Mutations in a nanobody against flagellar protein FliT

Target, FliT from Clostridium (possibly a single domain): MNELLKEYKDTSLSMVEKVKREEDISSFLKKRDSIINEINSLDIDKQIICDEIKALNIIEIEDELEKLIKNNMLNVKKEIKKIKQSREAYKRYADFNGNALIFSTKR

Starting nanobody: QWQLVESGGGLVQAGGSLRLSCTASGFFLMLRTVGWYRQTAGNEREWVAAISSSGRTDYADSVKGRFTISRDNAKNTVYLQMNSLKPEDTAVYYCAATTSILARGLIGNTYWGQGTPVTVSS

Here is the predicted structure of the unmutated complex.
């Protein structure tokens, strides 16, 4: 479990660098999700997991990532060339997840 | 396997309050963004509020100042305190958990609850 959380932390630190360069992080998001699912499968006491996340300072990295991504989203809105794609993806994804629409593989 | 269970819904008079809970079993909510959504018959689900993994919150304009989202990671639970309820708040309320970093947007693996009905009578 501790090695998986260290991998999560290292992946998150790599994402911070990618976001600062305004680069794609989609593969890192998938990797983080896979690590979380693997930790869940170990059936470990949630308090132990919470304590280790705090000890590794992972929440501080999450906070920095959120700030950086929010700032990039504001900059993308000002640069019209990407806003249409992002909003269309969110609209279709929300429709498929929140309604009885058939889930689509094209985005 | 894993599930999200919403509770705390019911019938309440306008101006009243309810506290909704969303508890996960089979997975932990820490490191996930959790949001509340609501739906009336024949309409799309409407985003209500969200709390990020770092504890930052965001709210739909229609509920700002009346609703408060919070999390208790040790109890694997997220709460929605709903005050000053209006008939317009009548809906089925769903919680959703995702590894998305932003409060809005359900991208990637999203876990949904079954929903808890809330009725606000005038």
């Amino acid at each position: 479990m501790n090695e998986l959380l260290k991998e999560y932390k290292d992946t998150s630190l790599s994402m911070v660098e990618k976001v600062k360069r305004e680069e794609d992080i989609s593969s890192f998001l998938k990797k983080r999700d896979s690590i979380i699912n693997e930790i869940n499968s170990l059936d470990i006491d949630k308090q132990i997991i919470c304590d280790e996340i705090k000890a590794l300072n992972i929440i501080e990295i999450e906070d920095e990532l959120e700030k950086l991504i929010k700032n990039n989203m504001l900059n993308v809105k000002k640069e019209i060339k990407k806003i249409k794609q992002s909003r269309e993806a969110y609209k279709r994804y929300a429709d498929f997840n929140g309604n009885a629409l058939i889930f689509s593989t094209k985005r | 396997q894993w599930q999200l269970v919403e509770s705390g819904g019911g019938l309440v008079q306008a101006g009243g309050s309810l506290r909704l809970s969303c508890t996960a079993s089979g997975f932990f909510l820490m490191l996930r963004t959790v949001g509340w959504y609501r739906q009336t018959a024949g309409n799309e689900r409407e985003w209500v509020a969200a709390i990020s993994s770092s504890g930052r919150t965001d709210y739909a304009d229609s509920v700002k100042g009346r609703f408060t989202i919070s999390r208790d990671n040790a109890k694997n639970t997220v709460y929605l305190q709903m005050n000053s309820l209006k008939p317009e708040d009548t809906a089925v309320y769903y919680c959703a958990a995702t590894t998305s970093i932003l409060a809005r947007g359900l991208i990637g693996n999203t876990y949904w609850g079954q929903g808890t009905p809330v009725t606000v009578s005038s």

The site lies on the target's helices. The nanobody's CDR1 loop covers a hydrophobic patch including target Tyr8, Ile36, Ile39, Ile49, Cys50 and Ile53. CDR2 faces the target's acidic Glu62, Asp63 and Glu66, while CDR3 reaches target Leu29, Asp33 and Ile69. Numbering is sequential along each chain and follows no antibody scheme.

None of these binders has been made or assayed; structures and outcomes alike are computed. Each mutant is built from and compared with the reference, the best design so far.

Q: What does M30V, in CDR1, do to the starting nanobody?

A: It is predicted to improve binding, and the mutant becomes the reference. Binder Met30 lies against target Cys50, Ile53 and Ile59. Valine keeps Cys50 and Ile53, and elsewhere binder Asn109 stops resting on target Asp33. The lost contacts do not explain the gain, though a compact, less flexible side chain may fit this patch more easily.

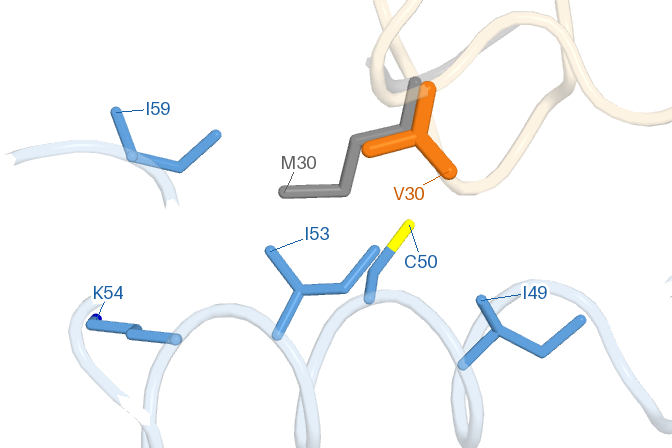
M30V, with the old side chain gray, the new one orange, and target residues including Cys50, Ile53 and Ile59 blue. In every panel, a dashed line is a polar contact in that particular model; only those that persist from model to model count as bonds in the text.

Q: How do T99L and I101H, both in CDR3, fare?

A: The modelled interface deteriorates, so both are dropped. Binder residue 99 leaves target Asp33 for Leu29 and Ile69. Binder Ile101 sits among target Leu29, Leu65, Glu66 and Ile69, whereas histidine only grazes Glu66 and Lys70, and the nanobody shifts. A polar ring may suit that largely hydrophobic surface poorly, but either mutation could be responsible.

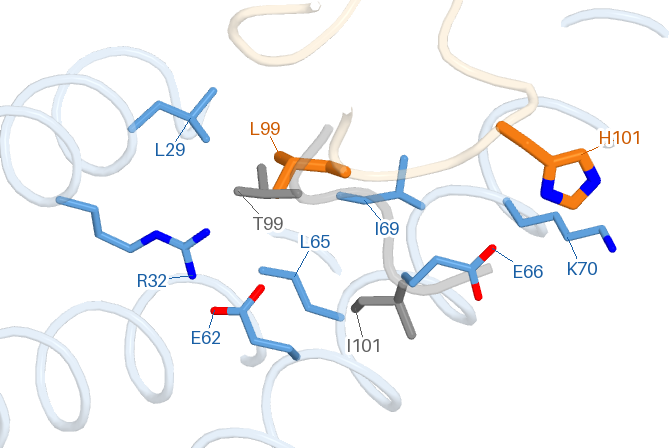
T99L and I101H near target Leu29, Glu66 and Ile69, with the old binder laid onto the new pose.

Q: What if T99L is paired with L31I in CDR1?

A: This is expected to be a weaker binder, and the reference stands. Binder Ile31 keeps leucine's contacts with target Tyr8 and Ile53 but misses Glu62, while binder Leu99 trades target Asp33 for Leu65 and Ile69. The nanobody moves, and CDR2 loses hydrogen bonds to target Glu62 and Glu66. Both T99L mutants shift, hinting that leucine pulls CDR3 out of place.

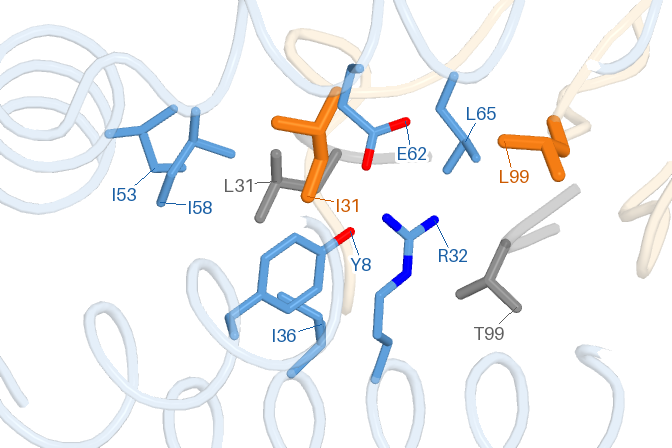
L31I and T99L with target Tyr8, Ile53, Glu62 and Leu65.

Q: What follows from S53V in CDR2?

A: The modelled interface improves, and Val53 joins the reference. Binder Ser53 hydrogen-bonds to target Glu62; valine rests against that residue instead. Binder Leu31 also exchanges target Glu62 for Ile36. Glutamate has a nonpolar stem, and covering it may be worth more than a hydrogen bond that competes with water.

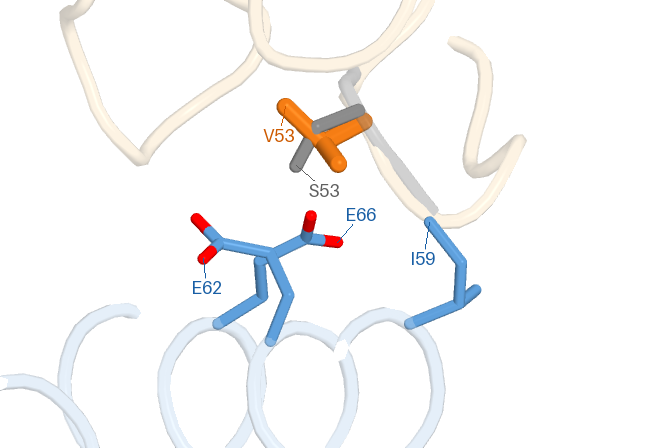
S53V beside target Ile59, Glu62 and Glu66.

Q: What is the effect of F27H in CDR1?

A: Predicted binding is about the same, so binder Phe27 stays. Phenylalanine only brushes target Asn40, while histidine lies against it and forms a hydrogen bond. Binder Arg32 also gains a salt bridge to target Asp33 and a hydrogen bond to Asn37. These polar contacts may only repay the cost of shedding water.

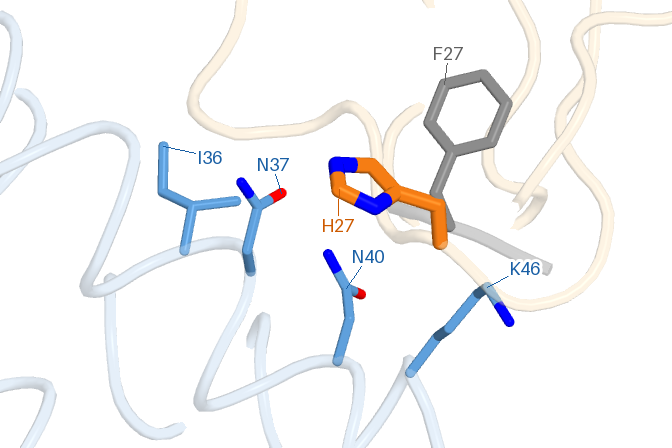
F27H beside target Asn37 and Asn40.

Q: How do R32L in CDR1 and A103G in CDR3 work out?

A: The mutant is expected to be a stronger binder, and both mutations are kept. Binder Arg32 skims target Ile36, Asn37 and Asn40, whereas leucine settles on Ile36, a natural hydrophobic partner. Binder residue 103 has no lasting contact in either form, and CDR2 gains hydrogen bonds to target Asp63 and Glu66. Glycine could alter the loop's shape, so neither mutation earns sole credit.

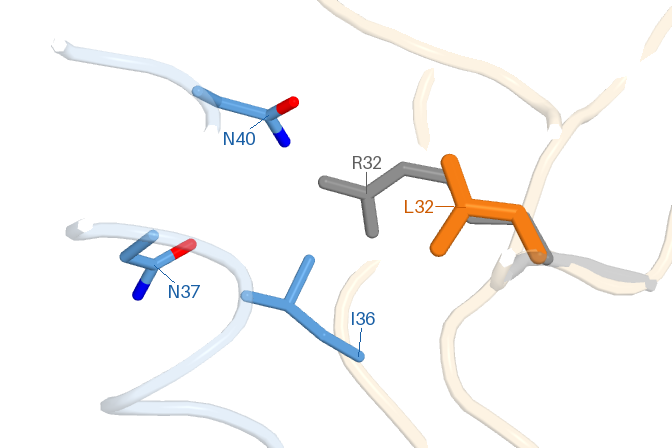
R32L with target Ile36, Asn37 and Asn40.

Q: What happens with L31N in CDR1 and S52I in CDR2?

A: The pair is predicted to impair binding severely and is discarded. In the reference, binder Leu31 nestles against target Tyr8, Ile36 and Ile53, and binder Ser52 hydrogen-bonds to target Glu66. The mutant cannot be placed reliably, so its contacts are unknown. Plausibly, an amide suits the hydrophobic patch badly, and isoleucine cannot replace the hydroxyl's bond.

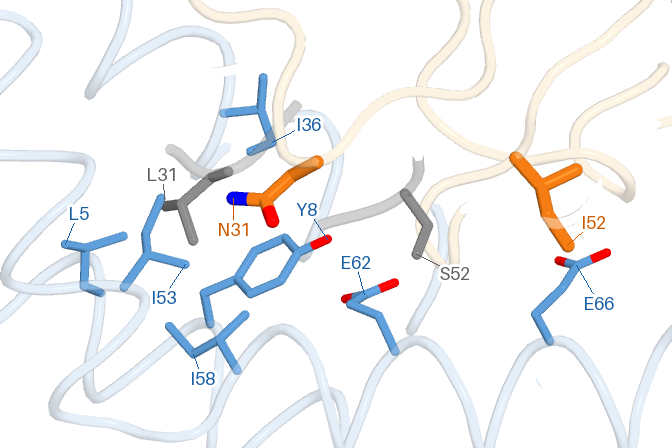
L31N and S52I with target Tyr8, Ile36, Ile53 and Glu66.

Q: What comes of I101P and L106V in CDR3?

A: The modelled interface is about as good as before, and neither is adopted. Binder Pro101 retains isoleucine's contacts with target Leu29 and Ile69 but gives up Leu65 and Glu66, suggesting that those are dispensable. Neither leucine nor valine at binder position 106 steadily touches the target.

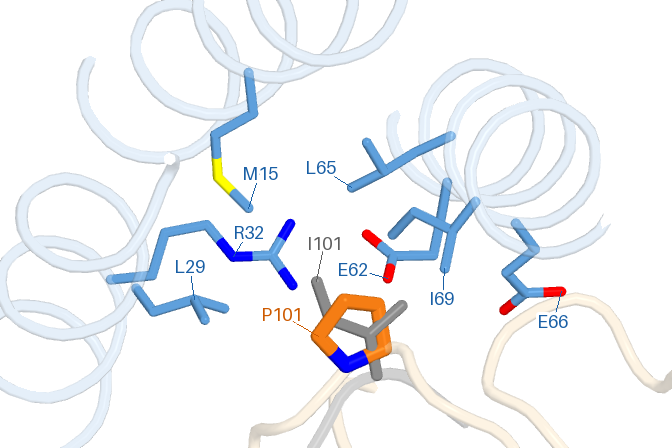
I101P among target Leu29, Leu65, Glu66 and Ile69.

Q: How does F28I in CDR1 fare with V53S in CDR2?

A: A much weaker binder is expected, and the reference stands. Binder Phe28 spans target Ile39, Asn40, Lys46 and Ile49. Isoleucine keeps the backbone hydrogen bond to Asn40 but covers only Lys46 and Ile49. Binder Ser53 regains its bond to target Glu62 but lacks valine's backbone bond to Glu66, and the pose changes. The ring probably fills space that isoleucine cannot, though V53S may share the blame.

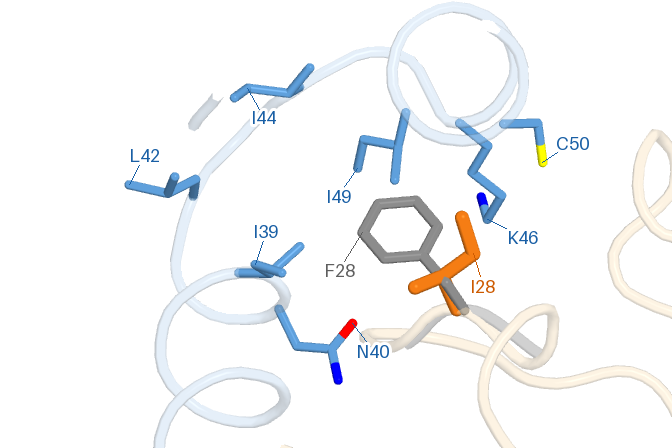
F28I among target Ile39, Asn40, Lys46 and Ile49.

Q: What if V53S accompanies V30A in CDR1?

A: Together they are predicted to impair binding, and neither is kept. Binder Ala30 hardly reaches target Cys50 and Ile53, which valine covers. Binder Ser53 again bonds to target Glu62, while CDR2 loses hydrogen bonds to target Asp63 and Glu66. Alanine may be too small, but undoing S53V could itself account for the result.

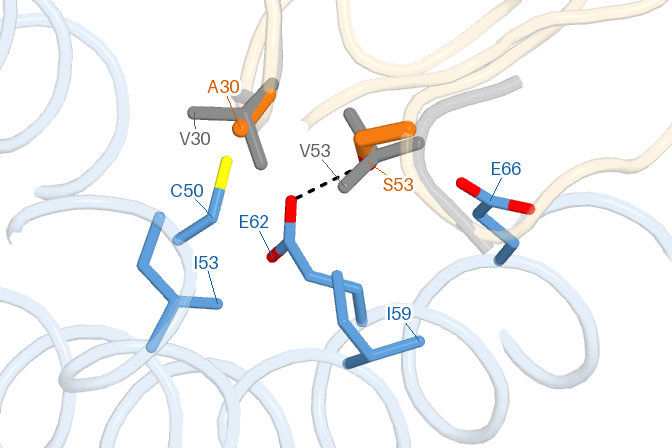
V30A and V53S with target Cys50, Ile53, Glu62 and Glu66.

Q: What do F28V in CDR1 and S54R in CDR2 do?

A: The modelled interface deteriorates sharply, and both are dropped. Binder Val28 loses the ring's packing against target Ile39 and Asn40. Binder Arg54 touches target Ile59 and forms a salt bridge with Asp63, but forfeits serine's hydrogen bonds to Glu66, and the nanobody shifts. A matching charge apparently cannot offset these losses.

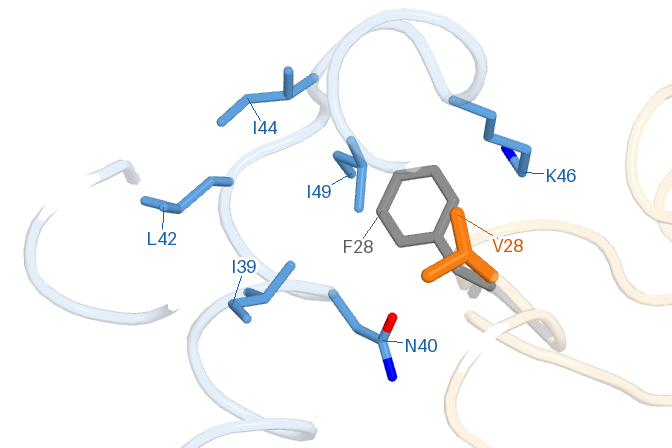
F28V among target Ile39, Asn40, Lys46 and Ile49.

Q: What results from V30M in CDR1 with V53S in CDR2?

A: Restoring these starting residues is predicted to impair binding greatly, so both valines stay. Binder Met30 reaches beyond target Cys50 and Ile53 to Lys54 and Ile59, yet binder Phe28 loses its packing against target Ile39 and Asn40. Binder Ser53 again lacks the backbone bond to target Glu66. The longer methionine may gain contacts at its neighbour's expense.

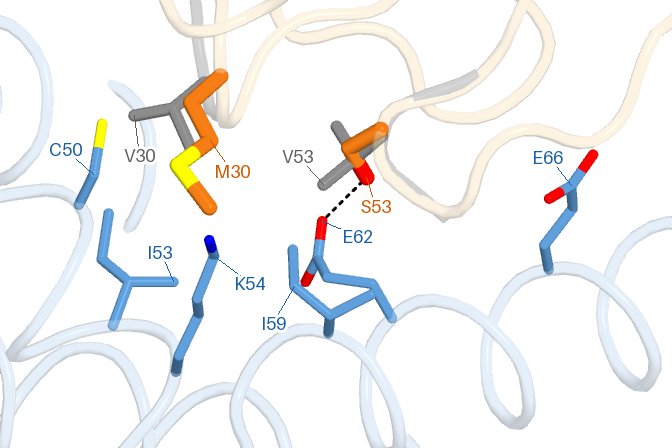
V30M and V53S with target Cys50, Ile53, Lys54 and Glu62.

Q: How does L102G in CDR3 turn out?

A: Little change in binding is predicted, and the reference keeps Leu102. That leucine lies across target Glu66, Ile69, Lys70 and Met73, while glycine merely grazes Glu66. The contacts do not explain this tolerance; a side chain can touch a broad surface and apparently contribute little.

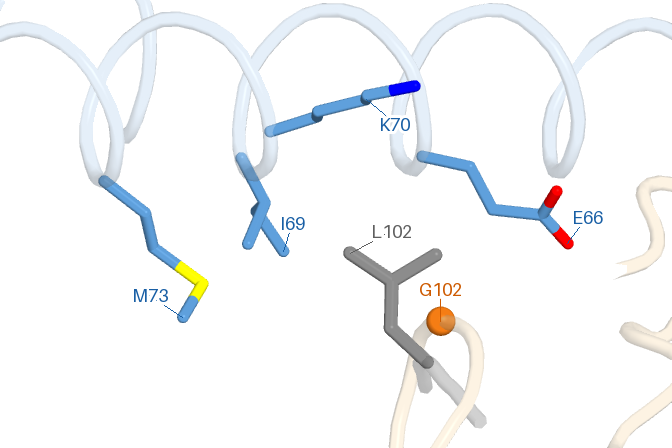
L102G with target Glu66, Ile69, Lys70 and Met73.

Q: What happens with T99S and I101P in CDR3?

A: The pair is predicted to improve binding and enters the reference. Binder Ser99 keeps threonine's hydrogen bond to target Asp33 but sheds its packing against Asp33 and Ile36. Binder Pro101 holds target Leu29 and Ile69, releasing Leu65 and Glu66. As the pose changes, binder Leu32 leaves target Ile36, and binder Thr33 and Tyr37 meet Phe103 in the target's C-terminal loop. Proline makes little difference alongside L106V, so the gain may come from serine or the combination, perhaps through this added surface.

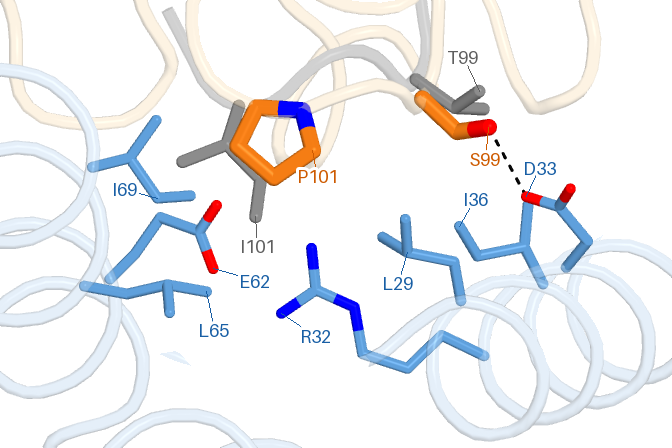
T99S and I101P with target Leu29, Asp33, Ile36 and Ile69.

Q: What follows from S54G in CDR2 with L102G in CDR3?

A: The mutant is expected to be a weaker binder and is set aside. Binder Gly54 loses serine's hydrogen bonds to target Asp63 and Glu66, and binder Gly102 loses leucine's hold on target Glu66, Ile69 and Lys70. The nanobody moves, parting its Tyr37 from target Phe103. Since L102G alone is tolerated in the previous reference, S54G is the likelier cause.

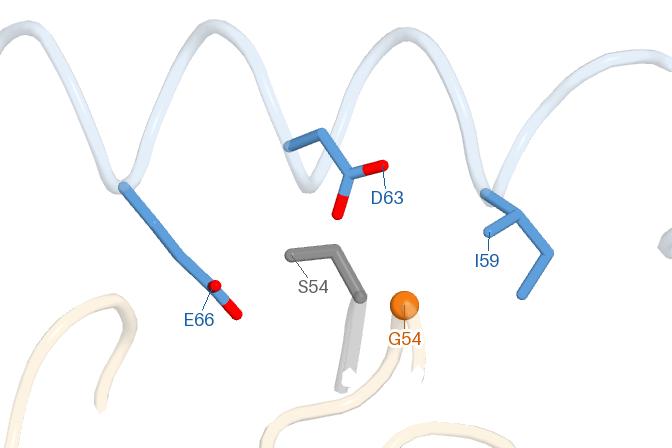
S54G beside target Ile59, Asp63 and Glu66.

Q: What does L106Y in CDR3 do?

A: Predicted binding stays roughly level, and the mutation is not kept. Binder Leu106 has no lasting contact, whereas tyrosine reaches target Leu29 and Lys30. Binder Tyr37 loses its hydrogen bond to the backbone of target Phe103, so gain and loss may cancel.

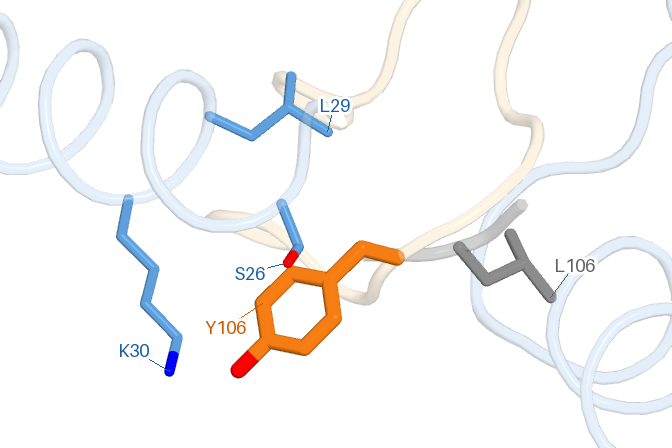
L106Y near target Ser26, Leu29 and Lys30, with the old binder laid onto the new pose.

Q: How does R104L in CDR3 fare?

A: A binder of similar strength is expected, and the reference stands. Binder Arg104 hydrogen-bonds to the backbone of target Ala100, while leucine leans on target Met73. This looks like an even trade of a polar contact for a hydrophobic one.

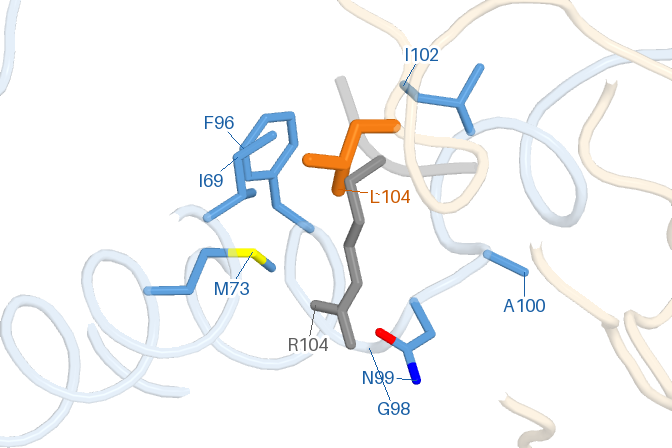
R104L with target Met73, Phe96 and Ala100.

Q: What is the effect of L106A in CDR3?

A: It leaves predicted binding essentially unchanged, so binder Leu106 remains. Neither side chain steadily engages the target. Binder Tyr37 loses its contacts with target Phe103, which suggests that this particular pairing is not essential.

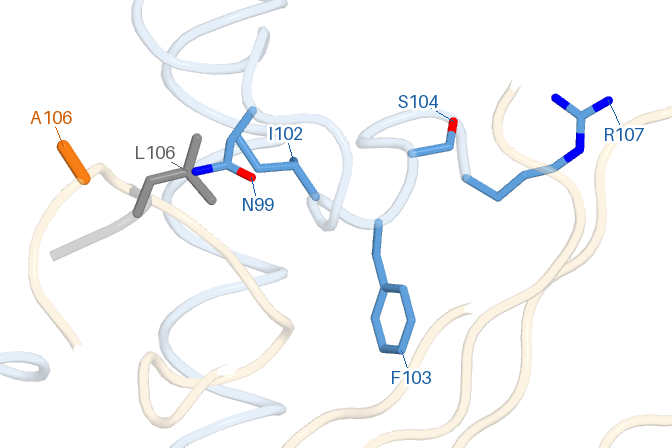
L106A with target Asn99, Ile102 and Phe103.

Q: What comes of V30M and T33N in CDR1?

A: The modelled interface deteriorates, and neither is adopted. Binder Met30 again extends to target Lys54 and Ile59. Binder Thr33 rests on target Phe103, but asparagine only brushes target Glu66. In the shifted pose, binder Phe28 loses target Ile44 and binder Tyr37 loses target Phe103. This fits methionine's earlier showing, leaving the effect of T33N uncertain.

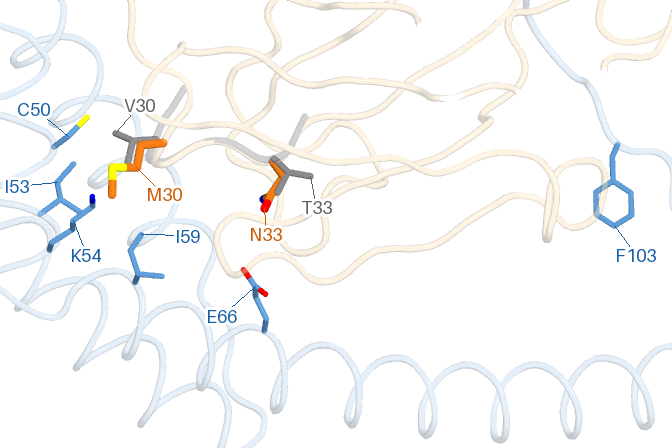
V30M and T33N with target Cys50, Ile53, Glu66 and Phe103.

The best design overall carries M30V, R32L, S53V, T99S, I101P and A103G. It is expected to be a much stronger binder than the start, and its interface is modelled with confidence.

Final nanobody: QWQLVESGGGLVQAGGSLRLSCTASGFFLVLLTVGWYRQTAGNEREWVAAISVSGRTDYADSVKGRFTISRDNAKNTVYLQMNSLKPEDTAVYYCAATSSPLGRGLIGNTYWGQGTPVTVSS

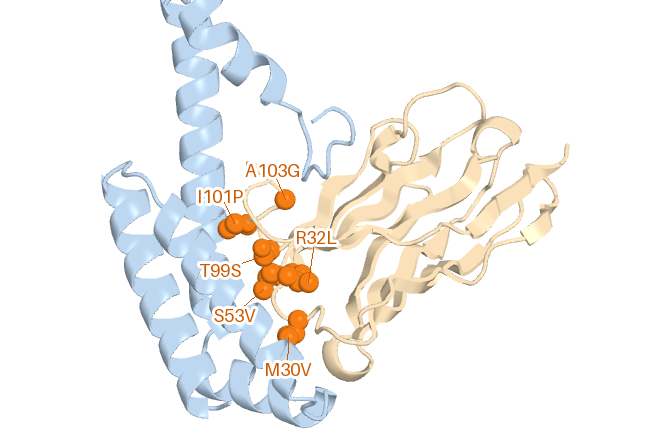
The final complex, with the target pale blue, the binder pale orange and side chains that differ from the start as orange spheres.

Against this target, the predictions favor a closely fitted hydrophobic CDR1. That means an aromatic binder Phe28 against target Ile39, Asn40 and Ile49, a compact binder Val30 on target Cys50 and Ile53, and binder Leu31 on target Tyr8 and Ile53. In CDR2 they favor small hydroxyl side chains at 52 and 54, bonding to the target's Asp63 and Glu66 region, with binder Val53 against target Glu62.

In CDR3, the favored combination is a small, polar Ser99 at target Asp33 and a nonpolar Pro101 on target Leu29 and Ile69. The resulting pose lets binder Thr33, Tyr37, Ala96, Thr98 and Trp112 gather around target Phe103. Binder positions 27, 102, 104 and 106 tolerate the single mutations tried.

The predictions argue against methionine at binder position 30. With less certainty, because the mutations come in pairs, they also disfavor smaller side chains at 28, alanine at 30, asparagine or isoleucine at 31, replacing the serines at 52 and 54, leucine at 99 and histidine at 101.